A nanobody against a helical face of Smc

A phenylalanine at the end of a helix, with a second phenylalanine beside it in a loop, marked this site on chromosome partition protein Smc from a termite gut metagenome. The sequence used may be just one domain of the protein. All structures and binding effects described here were predicted by computer, and none was measured.

Target: MPFKEKDKLHKEFHTLVDKHYERLNLDASHKKLSNYKSSISDFQGSSQTLYKEREKLVRTREHIKTDIQVYENNVGFFTSSSKKGESLLAEANRKIERLKGDLELITQKIKVIDETIEKS

Starting nanobody: QVQLQESGGGLVQPGGSLRLSCAASGSISSEYFRGWYRQPPGKQREWVATITRKDQQNYADSVKGRFAISRDNAKNTVYLQMNDLKPEDTAVYYCNANTETGISWGQGTQVTVSS

Backbone model:
């Protein structure tokens, strides 16, 4: 097999693996949200408990936003000529991606609570 | 785990100076970033300055030329020298450390610039 063909197959393999992990993460998030909707739908307690849960989610969302800001502000330093800078960039980008996913899930949970409170 | 403690905040008149300190307990790996953020009254937390392990520094435009971040590795401490302070610099100042395990924050120190 020519050397260029081996490199092309290697790149195609990594692309497929990355797409697979992205789909797994999306499926896990959809399941977590579905489970959350069910537990809130089955909730029999006072509306005060829903407001307290909402406060907790809002605080968590703000922490996540702040952490994303820190990683994004620091990314510019990682593009220096250092090999360790390149490794830090890759890790910082993975953490940003995960945190953005967590941020979306938290946002959807807050929406579920708001819709439940509105119906009561 | 990394624990951070800010100090050096206070009340100062416009044009004055303050030096904030951020002491870290524990070891800091070669990949740590240290930074200062501030939260003005009624506003979101905003970035002020970052220093790398190799002493590269970067600053928000609003403080460039007036603030200087530095570090003392022997004391595991990062400083923010704040000169020519203005009323808009009034905020709670937070330091952080970006480590392998994530971001650690201090509890904050109040800086008030008022005549």
């Amino acid at each position: 097999m020519p050397f260029k063909e081996k490199d092309k197959l290697h790149k195609e393999f990594h692309t497929l693996v990355d797409k697979h992990y992205e789909r797994l993460n999306l499926d896990a998030s959809h399941k977590k949200l579905s489970n959350y909707k069910s537990s809130i739908s089955d909730f029999q307690g006072s509306s005060q408990t829903l407001y307290k849960e909402r406060e907790k989610l809002v605080r968590t969302r703000e922490h996540i936003k702040t952490d994303i800001q820190v990683y994004e502000n620091n990314v510019g330093f990682f593009t220096s000529s250092s090999k360790k800078g390149e490794s830090l960039l890759a890790e910082a980008n993975r953490k940003i991606e995960r945190l953005k996913g967590d941020l979306e899930l938290i946002t959807q949970k807050i929406k579920v609570i708001d819709e439940t409170i509105e119906k009561s | 785990q990394v624990q951070l403690q800010e100090s050096g905040g206070g009340l100062v008149q416009p044009g004055g100076s303050l030096r904030l300190s951020c002491a870290a307990s524990g070891s800091i790996s070669s990949e740590y970033f240290r930074g200062w953020y501030r939260q003005p009254p009624g506003k979101q937390r905003e970035w002020v300055a970052t220093i790398t392990r190799k002493d590269q520094q970067n600053y928000a435009d609003s403080v460039k030329g007036r603030f200087a971040i530095s570090r003392d590795n022997a004391k595991n401490t990062v400083y923010l020298q704040m000169n020519d302070l203005k009323p808009e610099d009034t905020a709670v100042y937070y330091c952080n450390a970006n480590t392998e395990t994530g971001i650690s924050w201090g509890q904050g120190t109040q800086v008030t610039v008022s005549s």

Residues were numbered sequentially along each chain, not by an antibody scheme. Each mutant was made from, and compared with, the best design so far, called the template. Mutations were always in the nanobody.

Mutant 1. N58K changed a CDR2 asparagine that lay against target F77. Predicted affinity was higher, and the mutant became the template. The lysine touched the same ring. Its longer hydrocarbon stem may have covered the aromatic surface better, although no new partner appeared to explain the gain.

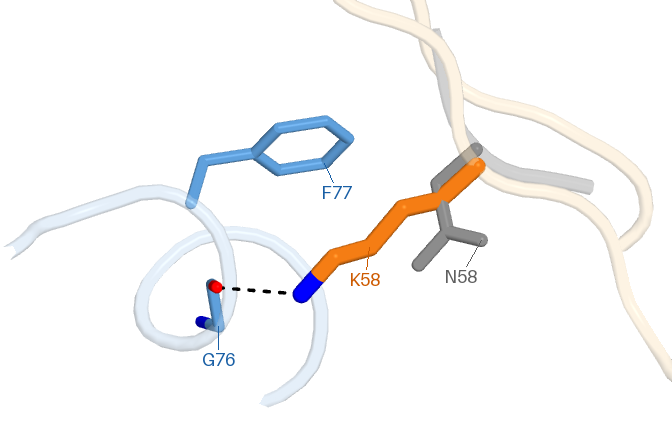
N58K near target G76 and F77, with the old side chain gray, the new one orange and target residues blue. These views use one predicted model apiece and draw its polar contacts as dashes; the text counts only contacts that most of the models share.

Mutant 2. F33N, Q56I, G102K and I103R came together. In CDR1, F33 had contacted target N74, F77 and F78, while Q56 in CDR2 met F77. In CDR3, G102 grazed target Y71, and I103 rested on D67, V70 and Y71. Predicted binding was far weaker. The complex could not be modelled with confidence. Replacing two hydrophobic contact residues with polar ones was a plausible cause, but no mutation was isolated.

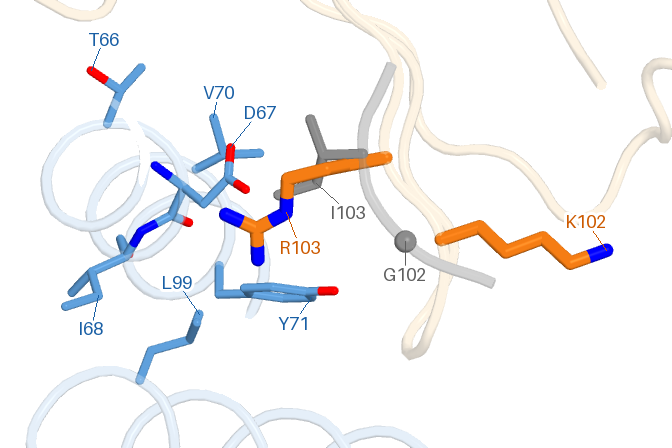
I103R and G102K, laid onto the template's pose, near target D67, V70 and Y71.

Mutant 3. This combined F33L, T52A, N98Q and I103L. F33 and I103 had the contacts just described, T52 in CDR2 touched target F77, and N98 in CDR3 hydrogen-bonded to target N74. The set was predicted to be beneficial and became the template. L33, A52 and L103 retained their predecessors' partners. Q98 kept the bond to N74, reached target Y71 and added a hydrogen bond to the backbone of target L88. Binder E31 also engaged target S82 and K84. Glutamine's extra reach may have helped, though credit belonged to the set.

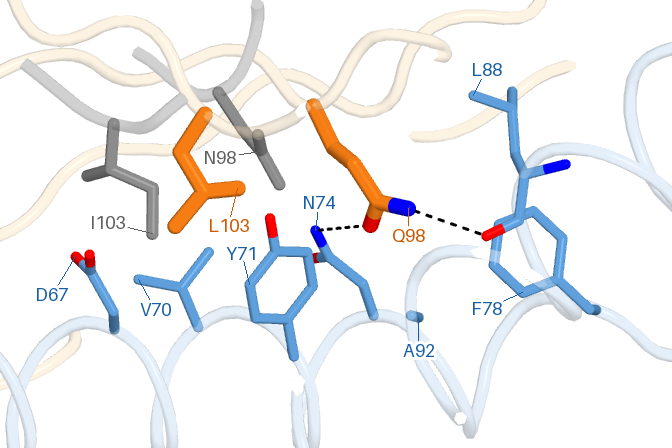
I103L and N98Q among target D67, V70, Y71, N74 and L88.

Mutant 4. A52F, Q56V and K58W altered three CDR2 residues surrounding target F77, and T99I altered a CDR3 residue that brushed target L88 and E91. The result was a predicted loss. W58 stayed on F77, but F52 met target F78 instead and V56 had no stable partner. Binder L33 lost F77, and E31 lost S82 and K84. Two added rings may have crowded this corner of the interface.

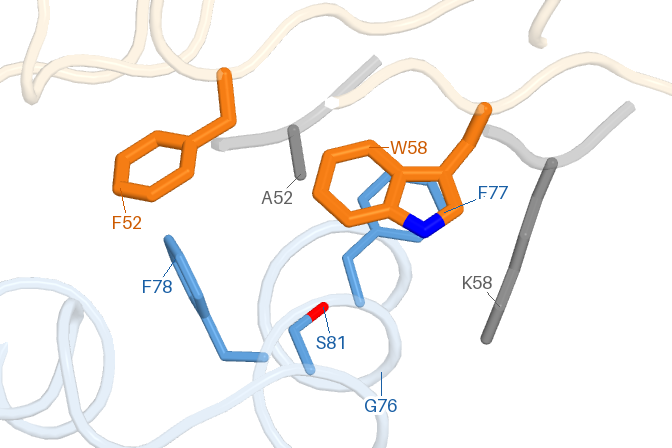
K58W and A52F near target F77 and F78.

Mutant 5. Q56R, on its own, replaced the glutamine beside target F77. It was predicted to be neutral, so the template stayed. Arginine hydrogen-bonded to the F77 backbone instead of packing against that residue, apparently an even trade.

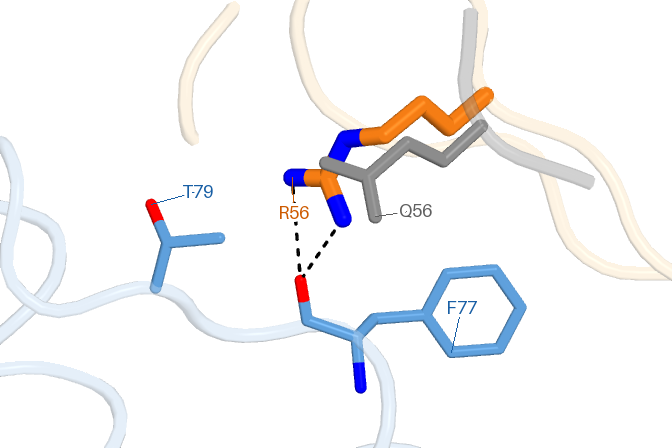
Q56R beside target F77 and T79.

Mutant 6. E31Q, T50M and E100L were combined. In CDR1, E31 had hydrogen-bonded to target S82 and leaned on K84. T50 in CDR2 touched target F77, and E100 in CDR3 formed a salt bridge with target K84 while contacting L88. Predicted affinity was lower. Q31 kept K84 but lost the hydrogen bond, M50 remained on F77, and L100 lay against target K84, S87 and L88. Removing both negative charges near the lysine probably cost more than the added packing returned.

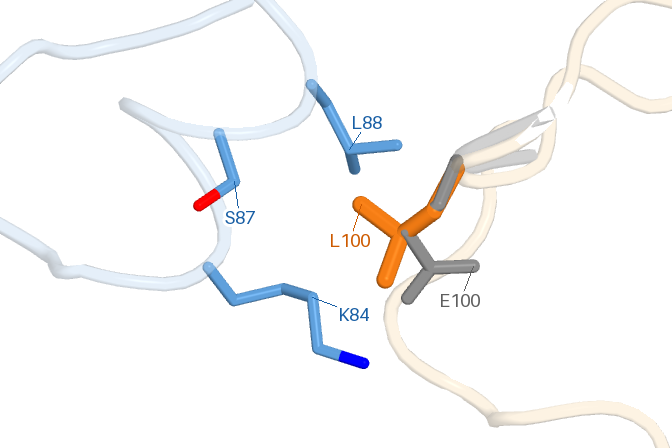
E100L with target K84, S87 and L88.

Mutant 7. The mutations were S29R, R53K and G102E. S29 in CDR1 had skimmed target K84, R53 in CDR2 hydrogen-bonded to target S80, and G102 lay at the fringe of target Y71 and E91. Together they were predicted to be deleterious. R29 brought positive charge close to K84, K53 found no lasting contact, and E102 only grazed Y71. Binder E31 again lost S82 and K84. Repulsion and the lost hydrogen bonds could each have contributed.

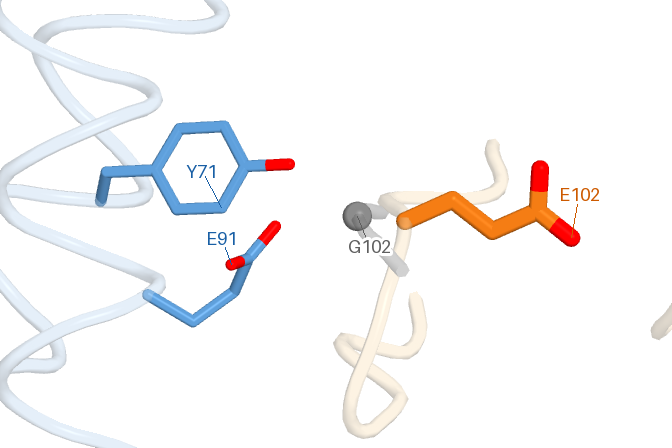
G102E near target Y71 and E91.

Mutant 8. L33F restored the original phenylalanine where leucine contacted target N74, F77 and F78. Predicted binding was essentially unchanged, and the template kept its leucine. The ring covered target V70, Y71, N74 and F78 but left F77. Binder Y32 and T50 gained hydrogen bonds to target E91 and N74, respectively, while contacts with target S82, E62 and T66 disappeared. Either hydrophobic side chain seemed to suit this position.

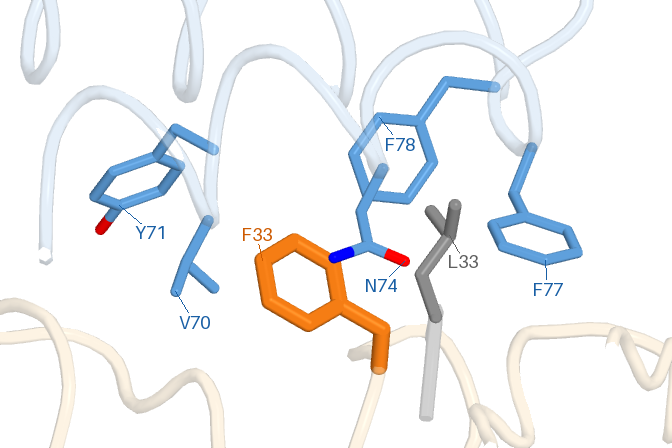
L33F among target V70, Y71, N74, F77 and F78.

Mutant 9. T50F, T99L and E100K replaced the threonine on target F77, the threonine near target L88 and E91, and the glutamate paired with target K84. A large predicted loss followed. F50 still met F77 and L99 brushed L88, but K100 had no salt bridge and only faint contact with target S87, L88 and E91. Charge reversal beside K84 was a likely contributor, consistent with mutant 6, although both mutants also enlarged residue 50.

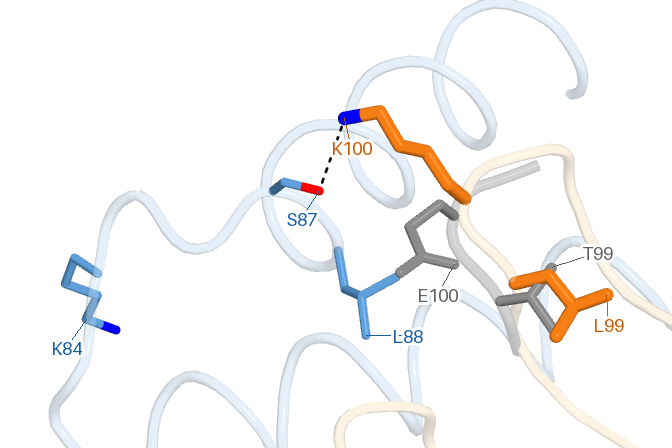
E100K and T99L near target K84, S87 and L88.

Mutant 10. L103F changed only the leucine seated on target D67, V70 and Y71. Predicted affinity was much lower. Phenylalanine touched the same three residues, but binder framework residues R45 and W105 lost target T66, and binder Q98 lost its bond to the L88 backbone. The rigid ring was probably too bulky for this spot and disturbed the surrounding fit.

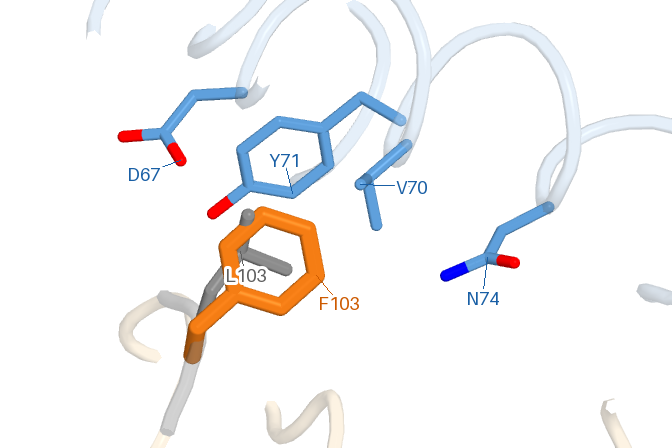
L103F against target D67, V70, Y71 and N74.

Mutant 11. This carried A52P, R53T, K58R and G102K. A52 and K58 had flanked target F77, R53 bonded to target S80, and G102 lightly touched target Y71 and E91. Predicted binding was weaker. P52, R58 and K102 kept the same partners, whereas T53 had no consistent contact and binder Q56 slipped off F77. As in mutant 7, losing R53 may have mattered, but both mutants also replaced G102.

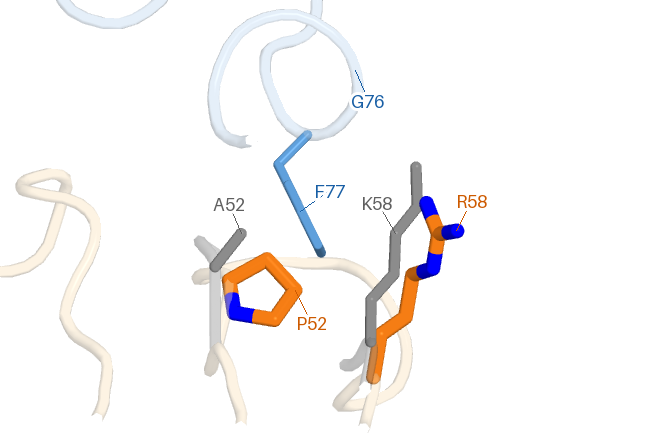
K58R and A52P near target G76 and F77.

Mutant 12. L33F and L103I restored two starting residues, alongside T101E in CDR3. L33 had contacted target N74, F77 and F78, L103 sat on target D67, V70 and Y71, and T101 was marginally in touch with target E91 and K95. This gave a predicted gain and a new template. The pose shifted, with F33 covering target V70, Y71, N74 and F78 and I103 keeping leucine's partners. Binder E31 reached target L88, and binder Y32 packed against and hydrogen-bonded to E91. Since L33F alone had been neutral, the gain presumably needed at least one of the other mutations. E101 only grazed K95, though their opposite charges may have helped.

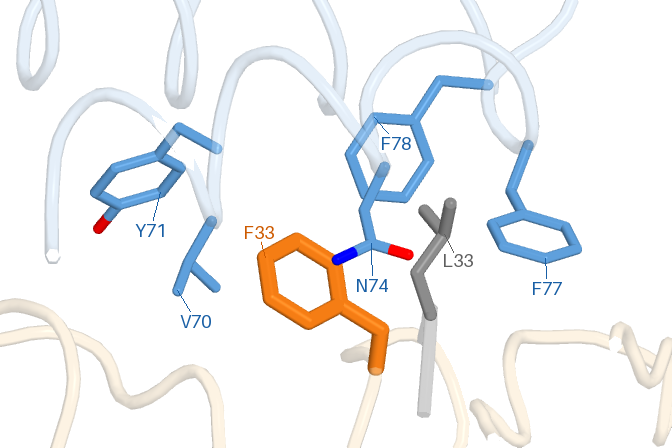
L33F with target V70, Y71, N74, F77 and F78.

Mutant 13. E31I replaced the glutamate now resting on target K84 and L88. The mutation was predicted to be deleterious. Isoleucine made no steady contact and the pose moved, separating binder Y32 from target E91 and binder F33 from target V70. A long, acidic side chain near the lysine apparently helped hold CDR1 in place, which a branched hydrocarbon could not do.

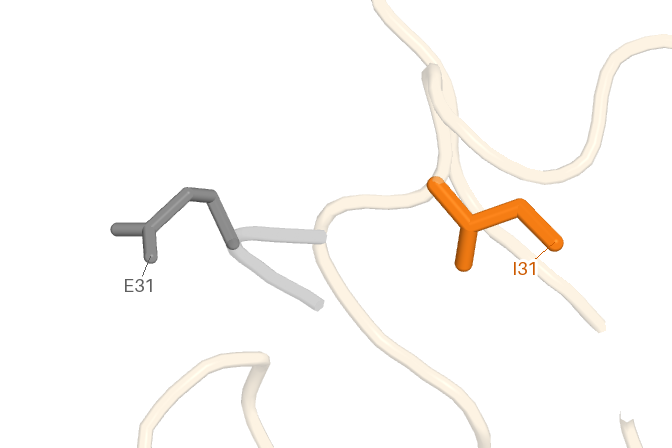
E31I, with the old binder laid onto the new pose and no target residue close enough to be drawn.

Mutant 14. T50S, A52E and I103L were made together. T50 had hydrogen-bonded to target N74 and, like A52, touched target F77, while I103 lay on target D67, V70 and Y71. Predicted affinity fell. S50 lost the hydrogen bond, E52 placed a charge against F77, and L103 kept the same partners. In the shifted pose, binder Q98 regained two hydrogen bonds, but binder E31 lost target L88 and binder Y32 lost target E91. A carboxylate is a poor match for an aromatic face, though its share of the loss was unknown.

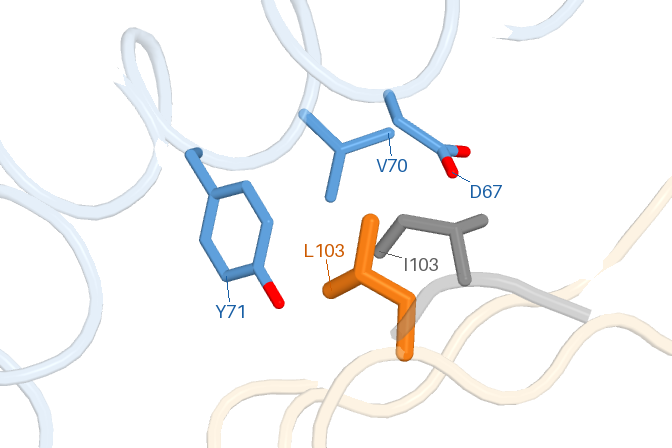
I103L against target D67, V70 and Y71.

Mutant 15. Q98F exchanged the glutamine lying against target Y71 for phenylalanine. This single change was predicted to be strongly deleterious, and no reliable pose emerged. The position had accepted asparagine and glutamine, so it probably needed a slimmer, polar side chain despite its aromatic neighbour.

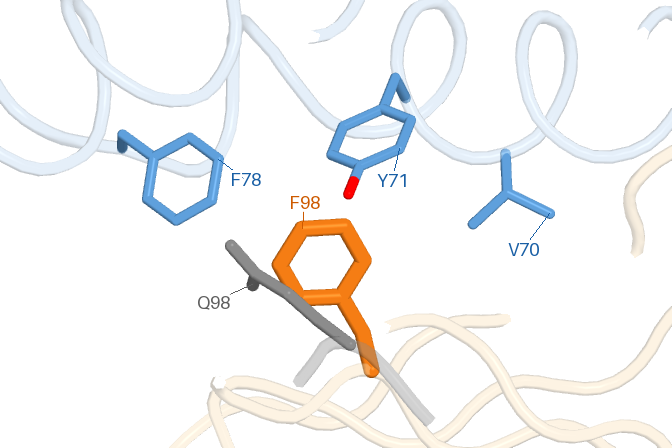
Q98F near target V70, Y71 and F78.

Mutant 16. F33E came with N96I and E100Q, both in CDR3. F33 had covered target V70, Y71, N74 and F78, N96 just reached target V70, and the E100 backbone hydrogen-bonded to target K95. Predicted binding was much weaker, and the placement of the nanobody became uncertain. Putting a charge into a largely hydrophobic patch was the likeliest cause, echoing mutant 2, but the other mutations could not be excluded.

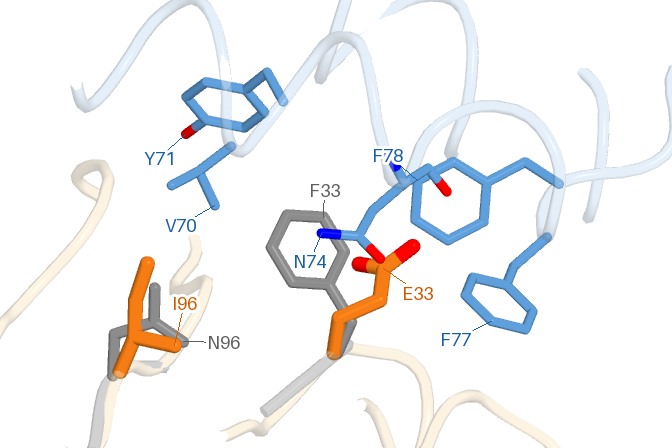
F33E and N96I, laid onto the template's pose, near target V70, Y71, N74, F77 and F78.

The best design overall was mutant 12, which differed from the start by T52A, N58K, N98Q and T101E. Its predicted binding was far stronger than that of the starting nanobody, and its interface was modelled with confidence.

Final nanobody: QVQLQESGGGLVQPGGSLRLSCAASGSISSEYFRGWYRQPPGKQREWVATIARKDQQKYADSVKGRFAISRDNAKNTVYLQMNDLKPEDTAVYYCNAQTEEGISWGQGTQVTVSS

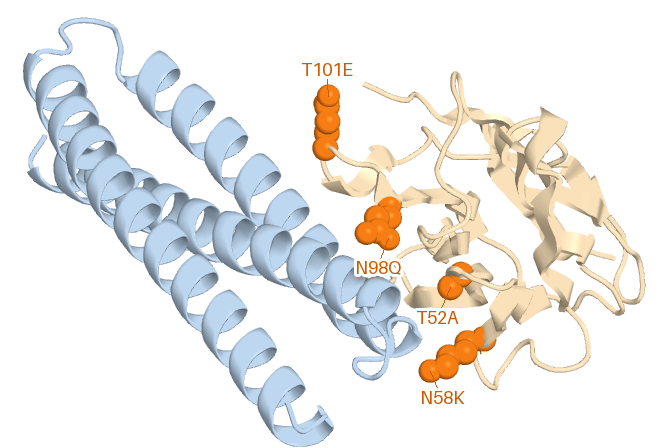
The final complex, with the target pale blue, the nanobody pale orange and side chains that differ from the start as orange spheres.

The predictions favored closely fitted hydrophobic cover for target V70, Y71 and F78. That meant phenylalanine or leucine at binder position 33 and isoleucine or leucine at 103, with glutamine at 98 beside Y71 and framework Y37 and W105 on V70. Around target F77, the favored set was small residues at 50 and 52, glutamine or arginine at 56 and lysine at 58. Toward target K84, L88, E91 and K95, the predictions favored glutamate at 31 and, less certainly, at 100 and 101, with Y32 bonded to E91 and R53 retained. The clearest things to avoid were phenylalanine at 98 or 103 and isoleucine at 31. Combined mutants also argued against polar residues at 33, extra bulk around F77 and added positive charge near K84.